User: The target is the PASTA domain-containing protein from Pseudonocardia thermophila.

Target sequence: MQEPEKVLVPALVGLDFADATRLAALSGIALDPITGPVREGAVTGQQPLAGTTVPPGSTVQVTVEETGRGGGGGSALIPPPTPLDPTGAGDPAGV

Starting minibinder: SDEELFEIYQELAKLVQKAAKDKKSANVEEFERLFKKGIKLAKENDSKEWIRAYEPIYALFRMILSQ

Co-folded model of the target and the binder:
């Protein structure tokens, strides 16, 4: 089997959600806004972090803060712990 | 060297953010200079992953300018 292609997770934080979605699509990843259906606002967090290599089509979770709303968005700054590799550490490279 | 490539990429991302907020303030000359620098360095390192990372951010910059 040929090694799978990999893509770098782009830097999304600081972009408007619309621009972040465009950059992700161009980079071969999908976004999942964990704050619900947001059409306006800037990406304030992402997981995985920019520069992480992932398989094409992987989903990156983003936190989007709406302009002009109260300060509740700060609570989304706590990153989840990095999980251990999957159970069984995945399959070893075939060869 | 990966550190340098990532630093250049982050500066390109900042220029895109600025252009998205205010197209008139977009610094096309600086963006192209940094993009050329990053692409050259990625080719010197034979880093296909970085070349593939740089192409999408260039495309986004052009899309923003064409709006």
């Amino acid at each position: 089997m040929q090694e799978p292609e990999k893509v770098l997770v782009p830097a999304l934080v600081g972009l408007d959600f619309a621009d972040a979605t465009r950059l992700a699509a161009l980079s071969g990843i999908a976004l999942d806004p964990i704050t619900g259906p947001v059409r306006e606002g800037a990406v304030t967090g992402q997981q995985p972090l920019a520069g992480t290599t992932v398989p094409p089509g992987s989903t990156v979770q983003v936190t989007v803060e709406e302009t002009g709303r109260g300060g509740g968005g700060g609570s989304a700054l706590i990153p989840p712990p990095t999980p251990l590799d999957p159970t069984g550490a995945g399959d070893p490279a075939g060869v | 060297s990966d550190e340098e490539l990532f630093e250049i990429y982050q500066e390109l991302a900042k220029l895109v953010q600025k252009a998205a907020k205010d197209k008139k303030s977009a610094n096309v000359e600086e963006f192209e200079r940094l993009f050329k620098k990053g692409i050259k360095l990625a080719k010197e390192n034979d880093s296909k992953e970085w070349i593939r990372a740089y192409e999408p951010i260039y495309a986004l910059f052009r899309m923003i300018l064409s709006q």

All structures and effects on binding here are computed rather than measured.

Does Leu41Arg/Trp50Tyr in the binder weaken binding?

Expert: No, it is predicted to strengthen it. Position 41, in helix 2, has no steady target contact before or after. In helix 3, Tyr50 rests against target Leu8 as tryptophan did. Binder Arg52 gains a hydrogen bond to the backbone of target Lys6, while binder Leu60 loses target Arg22. Neither mutation can be credited alone, and both enter the baseline, the best design so far.

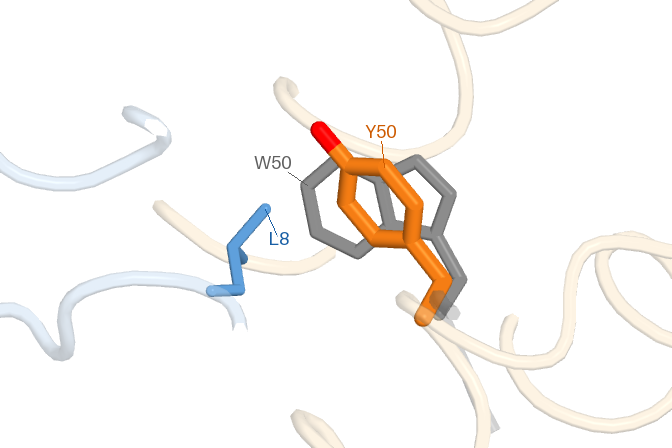
Trp50Tyr beside target Leu8, with the old side chain gray, the new one orange and the target's residues blue. Dashes in these pictures mark polar contacts in a single prediction; a bond that most other predictions lack is treated as absent in the text.

User: Does the Tyr50Asn variant bind more tightly than the baseline?

Expert: No, predicted binding is far weaker, and no reliable complex emerges. Tyrosine covers target Leu8 with a broad ring, which small, polar asparagine probably cannot replace.

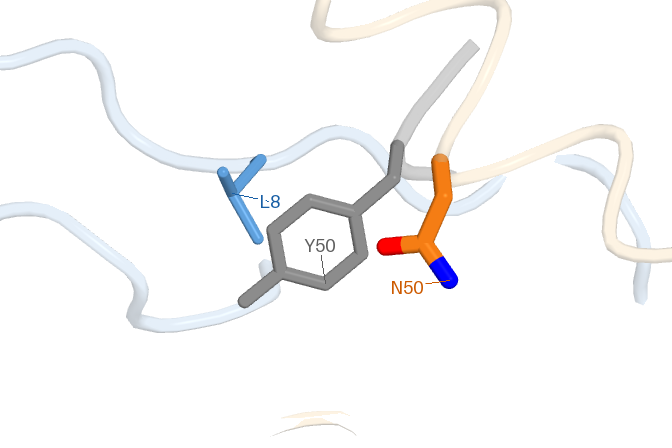
Tyr50Asn laid onto the earlier design's pose, with target Leu8.

User: What's the binding verdict on Tyr9Val/Tyr50Gly?

Expert: Strongly unfavorable in the prediction, with the binder's placement uncertain. In the baseline, Tyr9 of helix 1 lies against target Leu8 and Ala11 and hydrogen-bonds to the Ala11 backbone. Removing both rings plausibly uncovers Leu8, though the two effects cannot be separated.

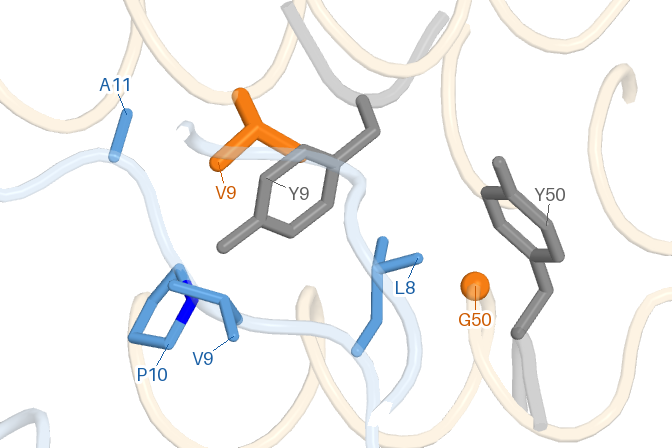
Tyr9Val/Tyr50Gly with target Leu8, Val9, Pro10 and Ala11.

User: Would Tyr9Trp be considered an affinity-maturing change?

Expert: No, predicted affinity stays about flat. Tryptophan keeps target Leu8 and reaches Val9, Pro10, Ala50 and Gly51, but gives up the packing and hydrogen bond at Ala11. The wider coverage may simply offset that loss. The baseline keeps Tyr9.

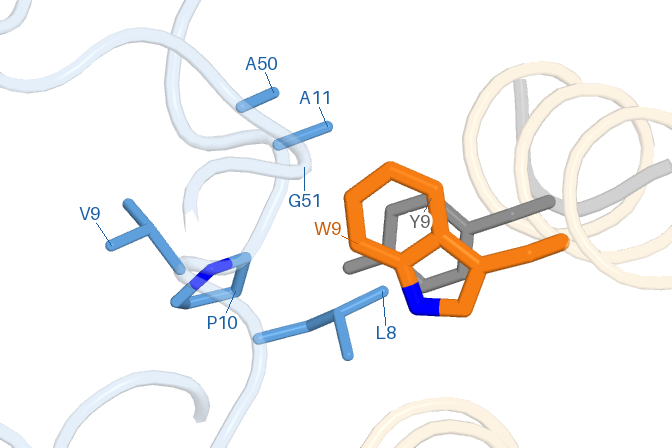
Tyr9Trp with target Leu8 through Ala11, Ala50 and Gly51.

User: Does Ala20Gly weaken binding?

Expert: No, modelled binding looks unaffected. This helix 1 alanine only grazes target Leu15 and Asp19, and glycine grazes Asp19 alone, so the methyl group seems to matter little. Binder Tyr9, Gln17 and Leu60 pick up target Pro10, Leu15 and Arg22, respectively, without net benefit. Ala20 stays.

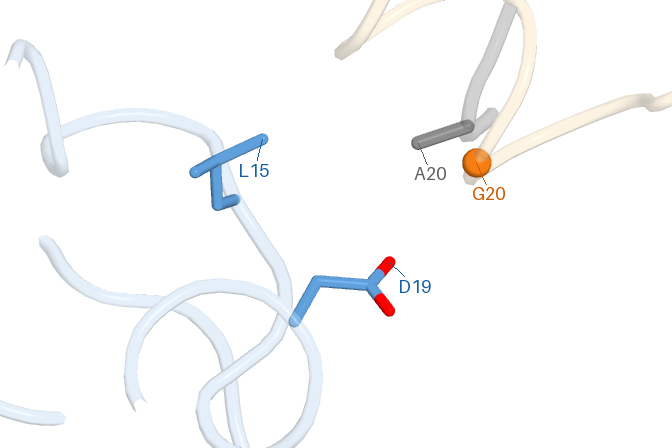
Ala20Gly with target Leu15 and Asp19.

User: Does the Gln67Tyr variant bind the target more tightly than the baseline?

Expert: No, binding is predicted to be weaker. The binder's terminal glutamine brushes target Asp19 and Arg22, whereas tyrosine finds no lasting partner. Binder Tyr9 gains target Pro10, and these small changes do not clearly explain the decline.

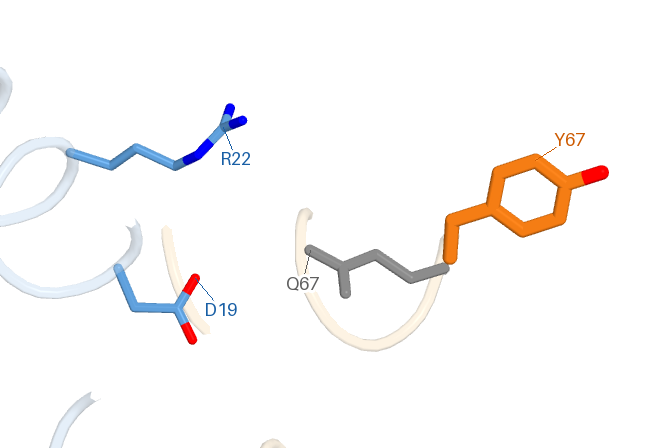
Gln67Tyr with target Asp19 and Arg22.

User: What's the verdict on Tyr9Arg?

Expert: Unfavorable: much weaker predicted binding, with no trustworthy bound arrangement. Tyrosine sits on nonpolar target Leu8 and Ala11. Since tryptophan is tolerated, this patch probably suits an aromatic ring better than a flexible, charged chain.

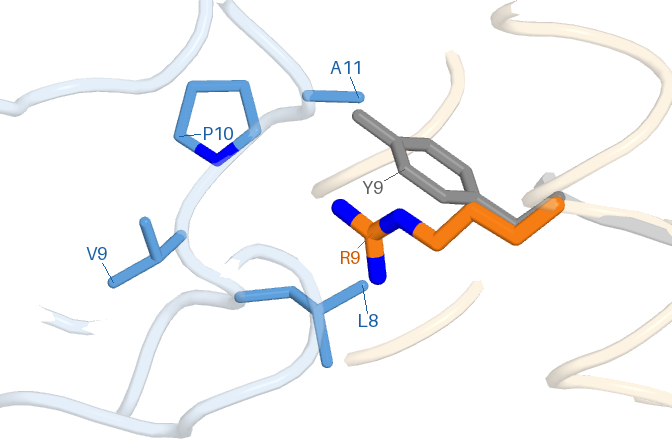
Tyr9Arg laid onto the earlier design's pose, with target Leu8 through Ala11.

User: Would Glu49Ser/Leu60Phe mature affinity?

Expert: No, it erodes computed affinity. Both sites are in helix 3. Glu49 skims target Lys6, Leu8 and Thr53, and serine no longer reaches Lys6. Phe60 keeps leucine's contacts with target Leu15, Asp19 and Leu23 and adds Arg22 and Leu26. Broader contact is thus no guarantee of improvement, though either mutation could be responsible.

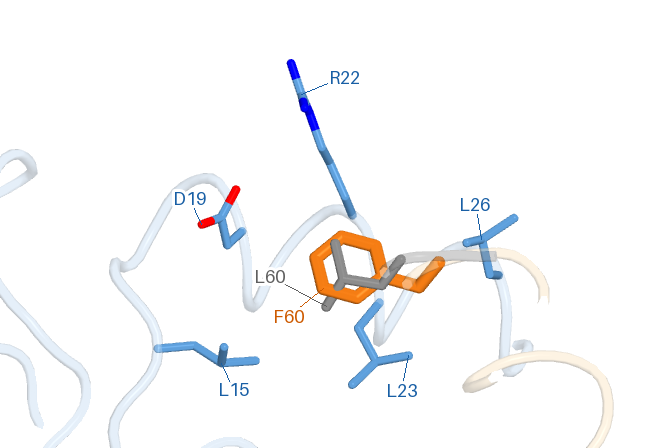
Leu60Phe with target Leu15, Asp19, Arg22, Leu23 and Leu26.

User: Does Pro56Ala weaken binding?

Expert: No, it strengthens predicted binding. Alanine meets target Leu26 and Ser27 just as proline does. Binder Tyr9, Ala59 and Leu60 gain target Pro10, Leu26 and Arg22, respectively, while binder Arg52 loses its hydrogen bond to target Lys6. Proline lacks the amide hydrogen that helices rely on, so alanine may let helix 3 settle better against the target's helix. Ala56 joins the baseline.

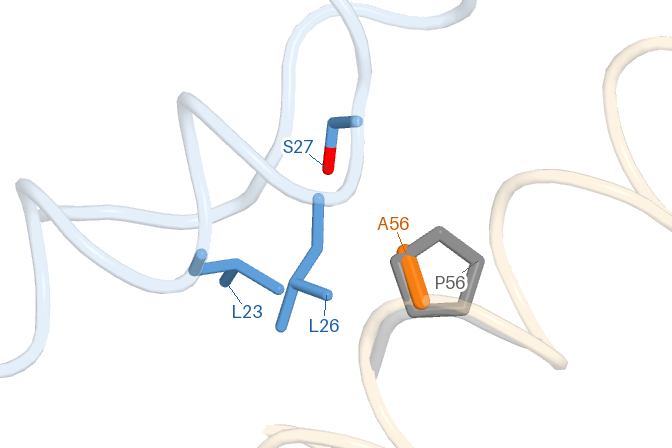
Pro56Ala with target Leu23, Leu26 and Ser27.

User: Does the Gln17Arg/Arg52Tyr variant bind more tightly than this baseline?

Expert: Yes, it is predicted to bind more tightly. In helix 1, Arg17 keeps target Gly14 and adds Leu15, but loses glutamine's hydrogen bond to the Val13 backbone. In helix 3, Arg52 hardly reaches target Val7, whereas Tyr52 nestles against Met1, Glu3, Pro4, Val7 and Ser27. That packing could explain the gain, but neither mutation is tested alone. Both are carried forward.

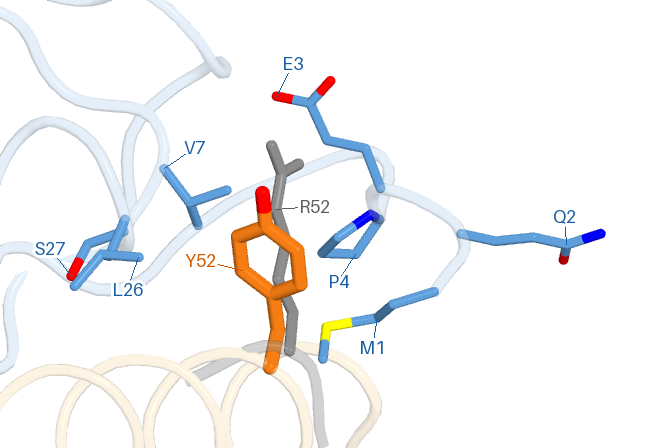
Arg52Tyr with target Met1 through Pro4, Val7, Leu26 and Ser27.

User: What's the binding verdict on Lys48Arg/Glu49Ala?

Expert: Very unfavorable: computed binding is far weaker, and the binder cannot be placed reliably. In the baseline's helix 3, Lys48 lightly touches target Pro4 and Glu49 lies along target Lys6. This pair alone cannot show which mutation matters.

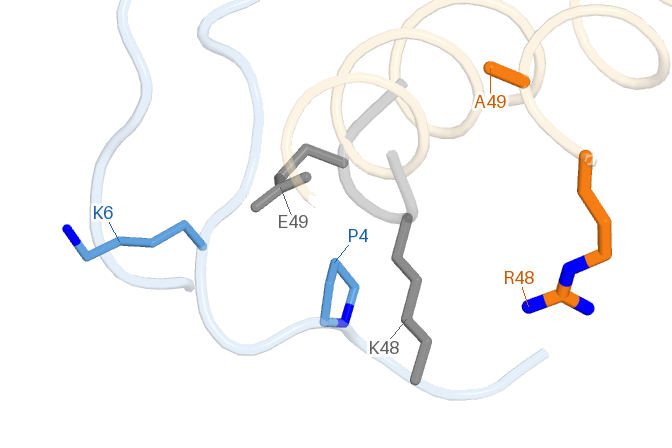
Lys48Arg/Glu49Ala laid onto the earlier design's pose, with target Pro4 and Lys6.

User: Would Lys14Ala/Glu49Ala count as affinity-maturing?

Expert: No, predicted affinity falls sharply, again without a dependable complex. Binder Lys14, in helix 1, has no steady target contact to lose, so suspicion falls on the shared Glu49Ala, which shortens the side chain beside target Lys6.

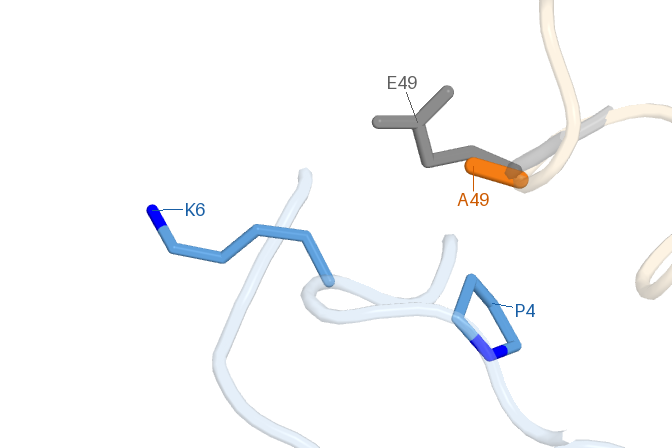
Glu49Ala laid onto the earlier design's pose, with target Pro4 and Lys6.

User: Does Glu49Ala alone weaken binding?

Expert: Yes, the predicted loss is large, enough to account for both preceding results. Alanine loses target Lys6 and the binder shifts, with its Tyr9 leaving target Ala11 and its Met63 leaving target Arg22. Glutamate's length and negative charge may help position the binder beside the lysine, although the modelled contact is packing rather than a salt bridge.

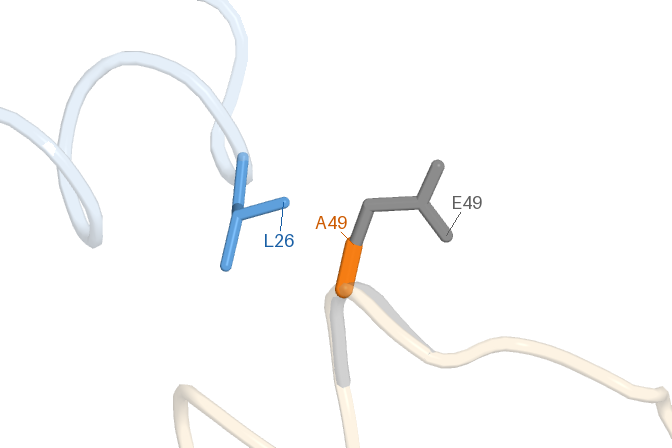
Glu49Ala with the old binder laid onto the new pose, and target Leu26.

User: Does Lys48Arg alone give tighter binding than the baseline?

Expert: No, predicted binding is essentially unchanged. Lysine grazes target Pro4, and arginine grazes Gln2 and Pro4. This peripheral site seems to accept either positive side chain, and the baseline keeps Lys48.

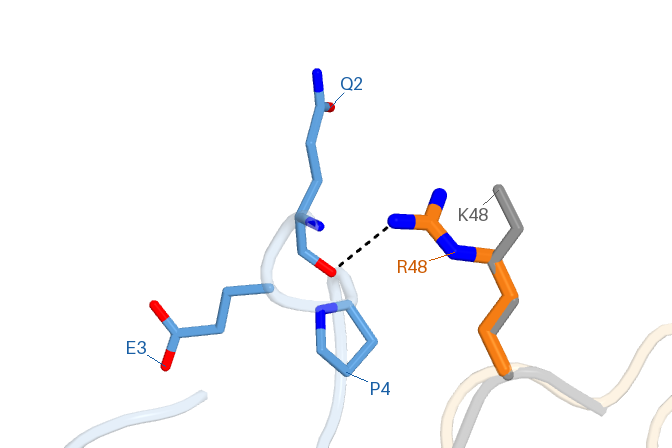
Lys48Arg with target Gln2, Glu3 and Pro4.

User: What's the verdict on Gln67Arg?

Expert: Indifferent: no real change is predicted. Glutamine only brushes target Arg22. Arginine forms a salt bridge with target Asp19 but also brings its positive charge near Arg22, so attraction and repulsion may cancel. Gln67 stays.

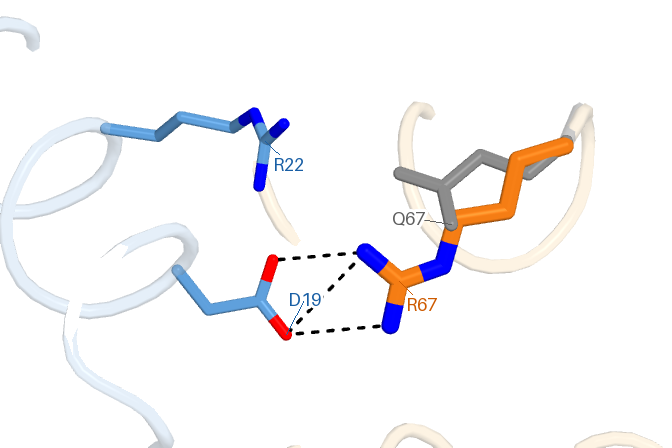
Gln67Arg with target Asp19 and Arg22.

User: Would Tyr50Arg be an affinity-maturing change?

Expert: No, it erodes modelled affinity. Arginine still leans on target Leu8, which binder Glu49 now also contacts, but binder Tyr9 loses its packing against target Leu8, Pro10 and Ala11. An aromatic ring at position 50 may therefore help seat Tyr9 as well as cover Leu8.

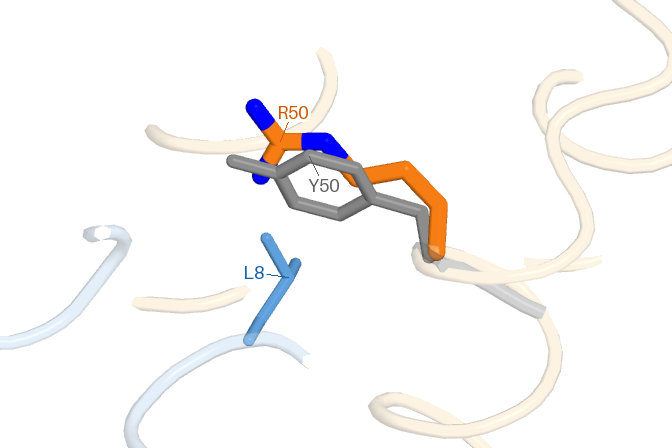
Tyr50Arg with target Leu8.

User: Does Glu49His weaken binding?

Expert: Yes, predicted binding is far weaker. Histidine contacts target Thr53 instead of Lys6, and the binder moves on the target. Together with the alanine result, this suggests that bulk alone cannot replace glutamate's shape and charge.

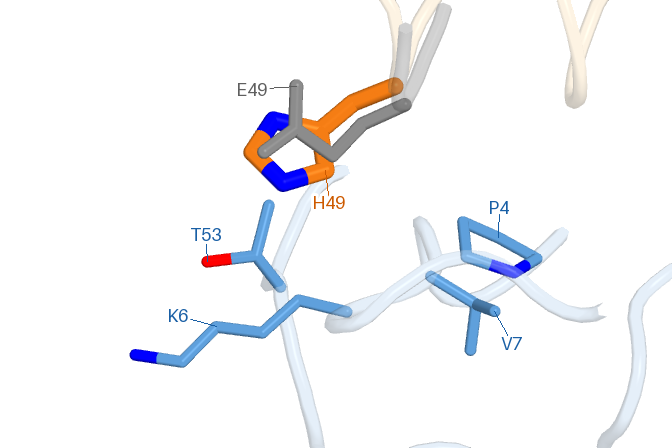
Glu49His with target Pro4, Lys6, Val7 and Thr53.

User: Does the Glu44Arg variant bind more tightly than the baseline?

Expert: No, computed binding is about the same. Neither side chain at this helix 2 position steadily touches the target, which probably explains why reversing the charge is tolerated. Binder Met63 loses target Arg22 at no evident cost. Glu44 stays.

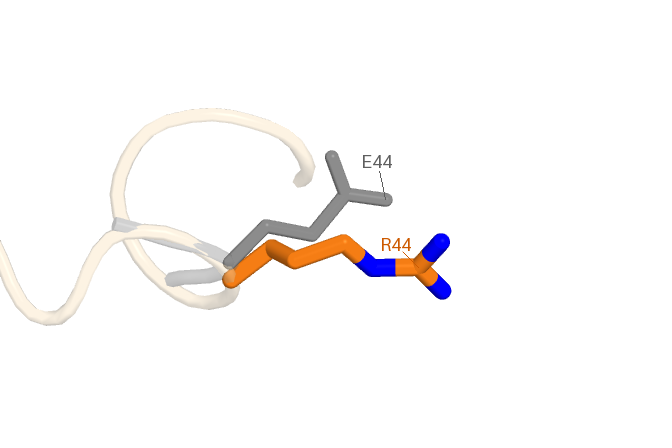
Glu44Arg with the old binder laid onto the new pose and no target residue near enough to draw.

User: What's the binding verdict on Glu7Ser/Lys48Arg?

Expert: Indifferent, with no real change in predicted binding. Binder position 7, in helix 1, has no lasting target contact as either residue, and Arg48 skims target Pro4 much as lysine does. Neither mutation is kept.

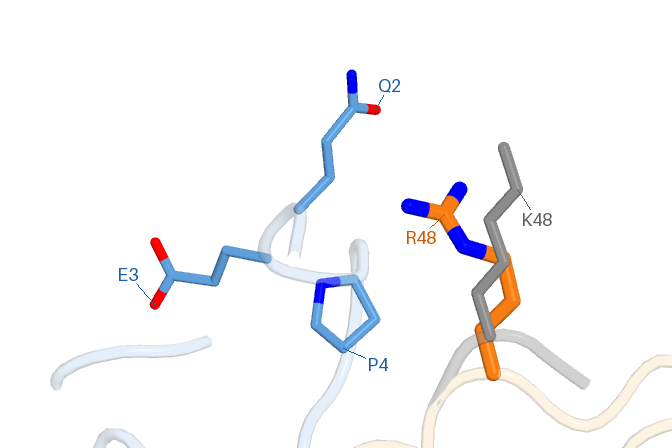
Lys48Arg, from Glu7Ser/Lys48Arg, with target Gln2, Glu3 and Pro4.

User: Which design is best overall?

Expert: The one carrying Gln17Arg/Leu41Arg/Trp50Tyr/Arg52Tyr/Pro56Ala. It is predicted to be far better than the starting design, and its interface is modelled with confidence.

Final sequence: SDEELFEIYQELAKLVRKAAKDKKSANVEEFERLFKKGIKRAKENDSKEYIYAYEAIYALFRMILSQ

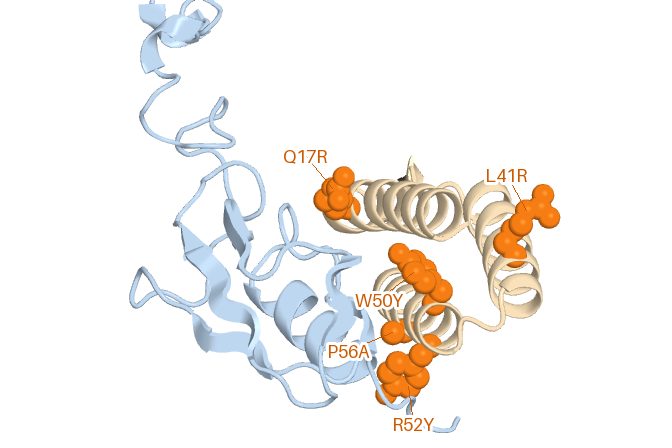
The whole final complex, with the target pale blue, the binder pale orange and side chains that differ from the start as orange spheres.

User: What does this target want from a binder?

Expert: The predictions favor aromatic rings at binder positions 9 and 50, joining Ala53 around target Leu8. Tyr9 also hydrogen-bonds to the backbone of target Ala11, though tryptophan does about as well. They strongly favor keeping binder Glu49 beside target Lys6.

Against the target's helix, they favor alanine over proline at binder position 56, facing target Leu26 and Ser27. The binder's nonpolar Ile57, Ala59, Leu60 and Met63 extend that surface over target Arg22, Leu23 and Leu26. Binder Tyr52, against the target's N-terminal stretch, and Arg17, against target Gly14 and Leu15, are favored as a pair. Binder Phe6 meets target Ala50 and Gly51, and binder Glu55 meets target Met1, but alternatives at those two sites are untested.

The predictions argue against arginine at binder position 9, asparagine or arginine at 50, alanine or histidine at 49, and tyrosine at 67, as well as the pairs Tyr9Val/Tyr50Gly and Glu49Ser/Leu60Phe. Arginine at the outlying positions 44, 48 and 67 brings no expected gain, even where it makes a salt bridge.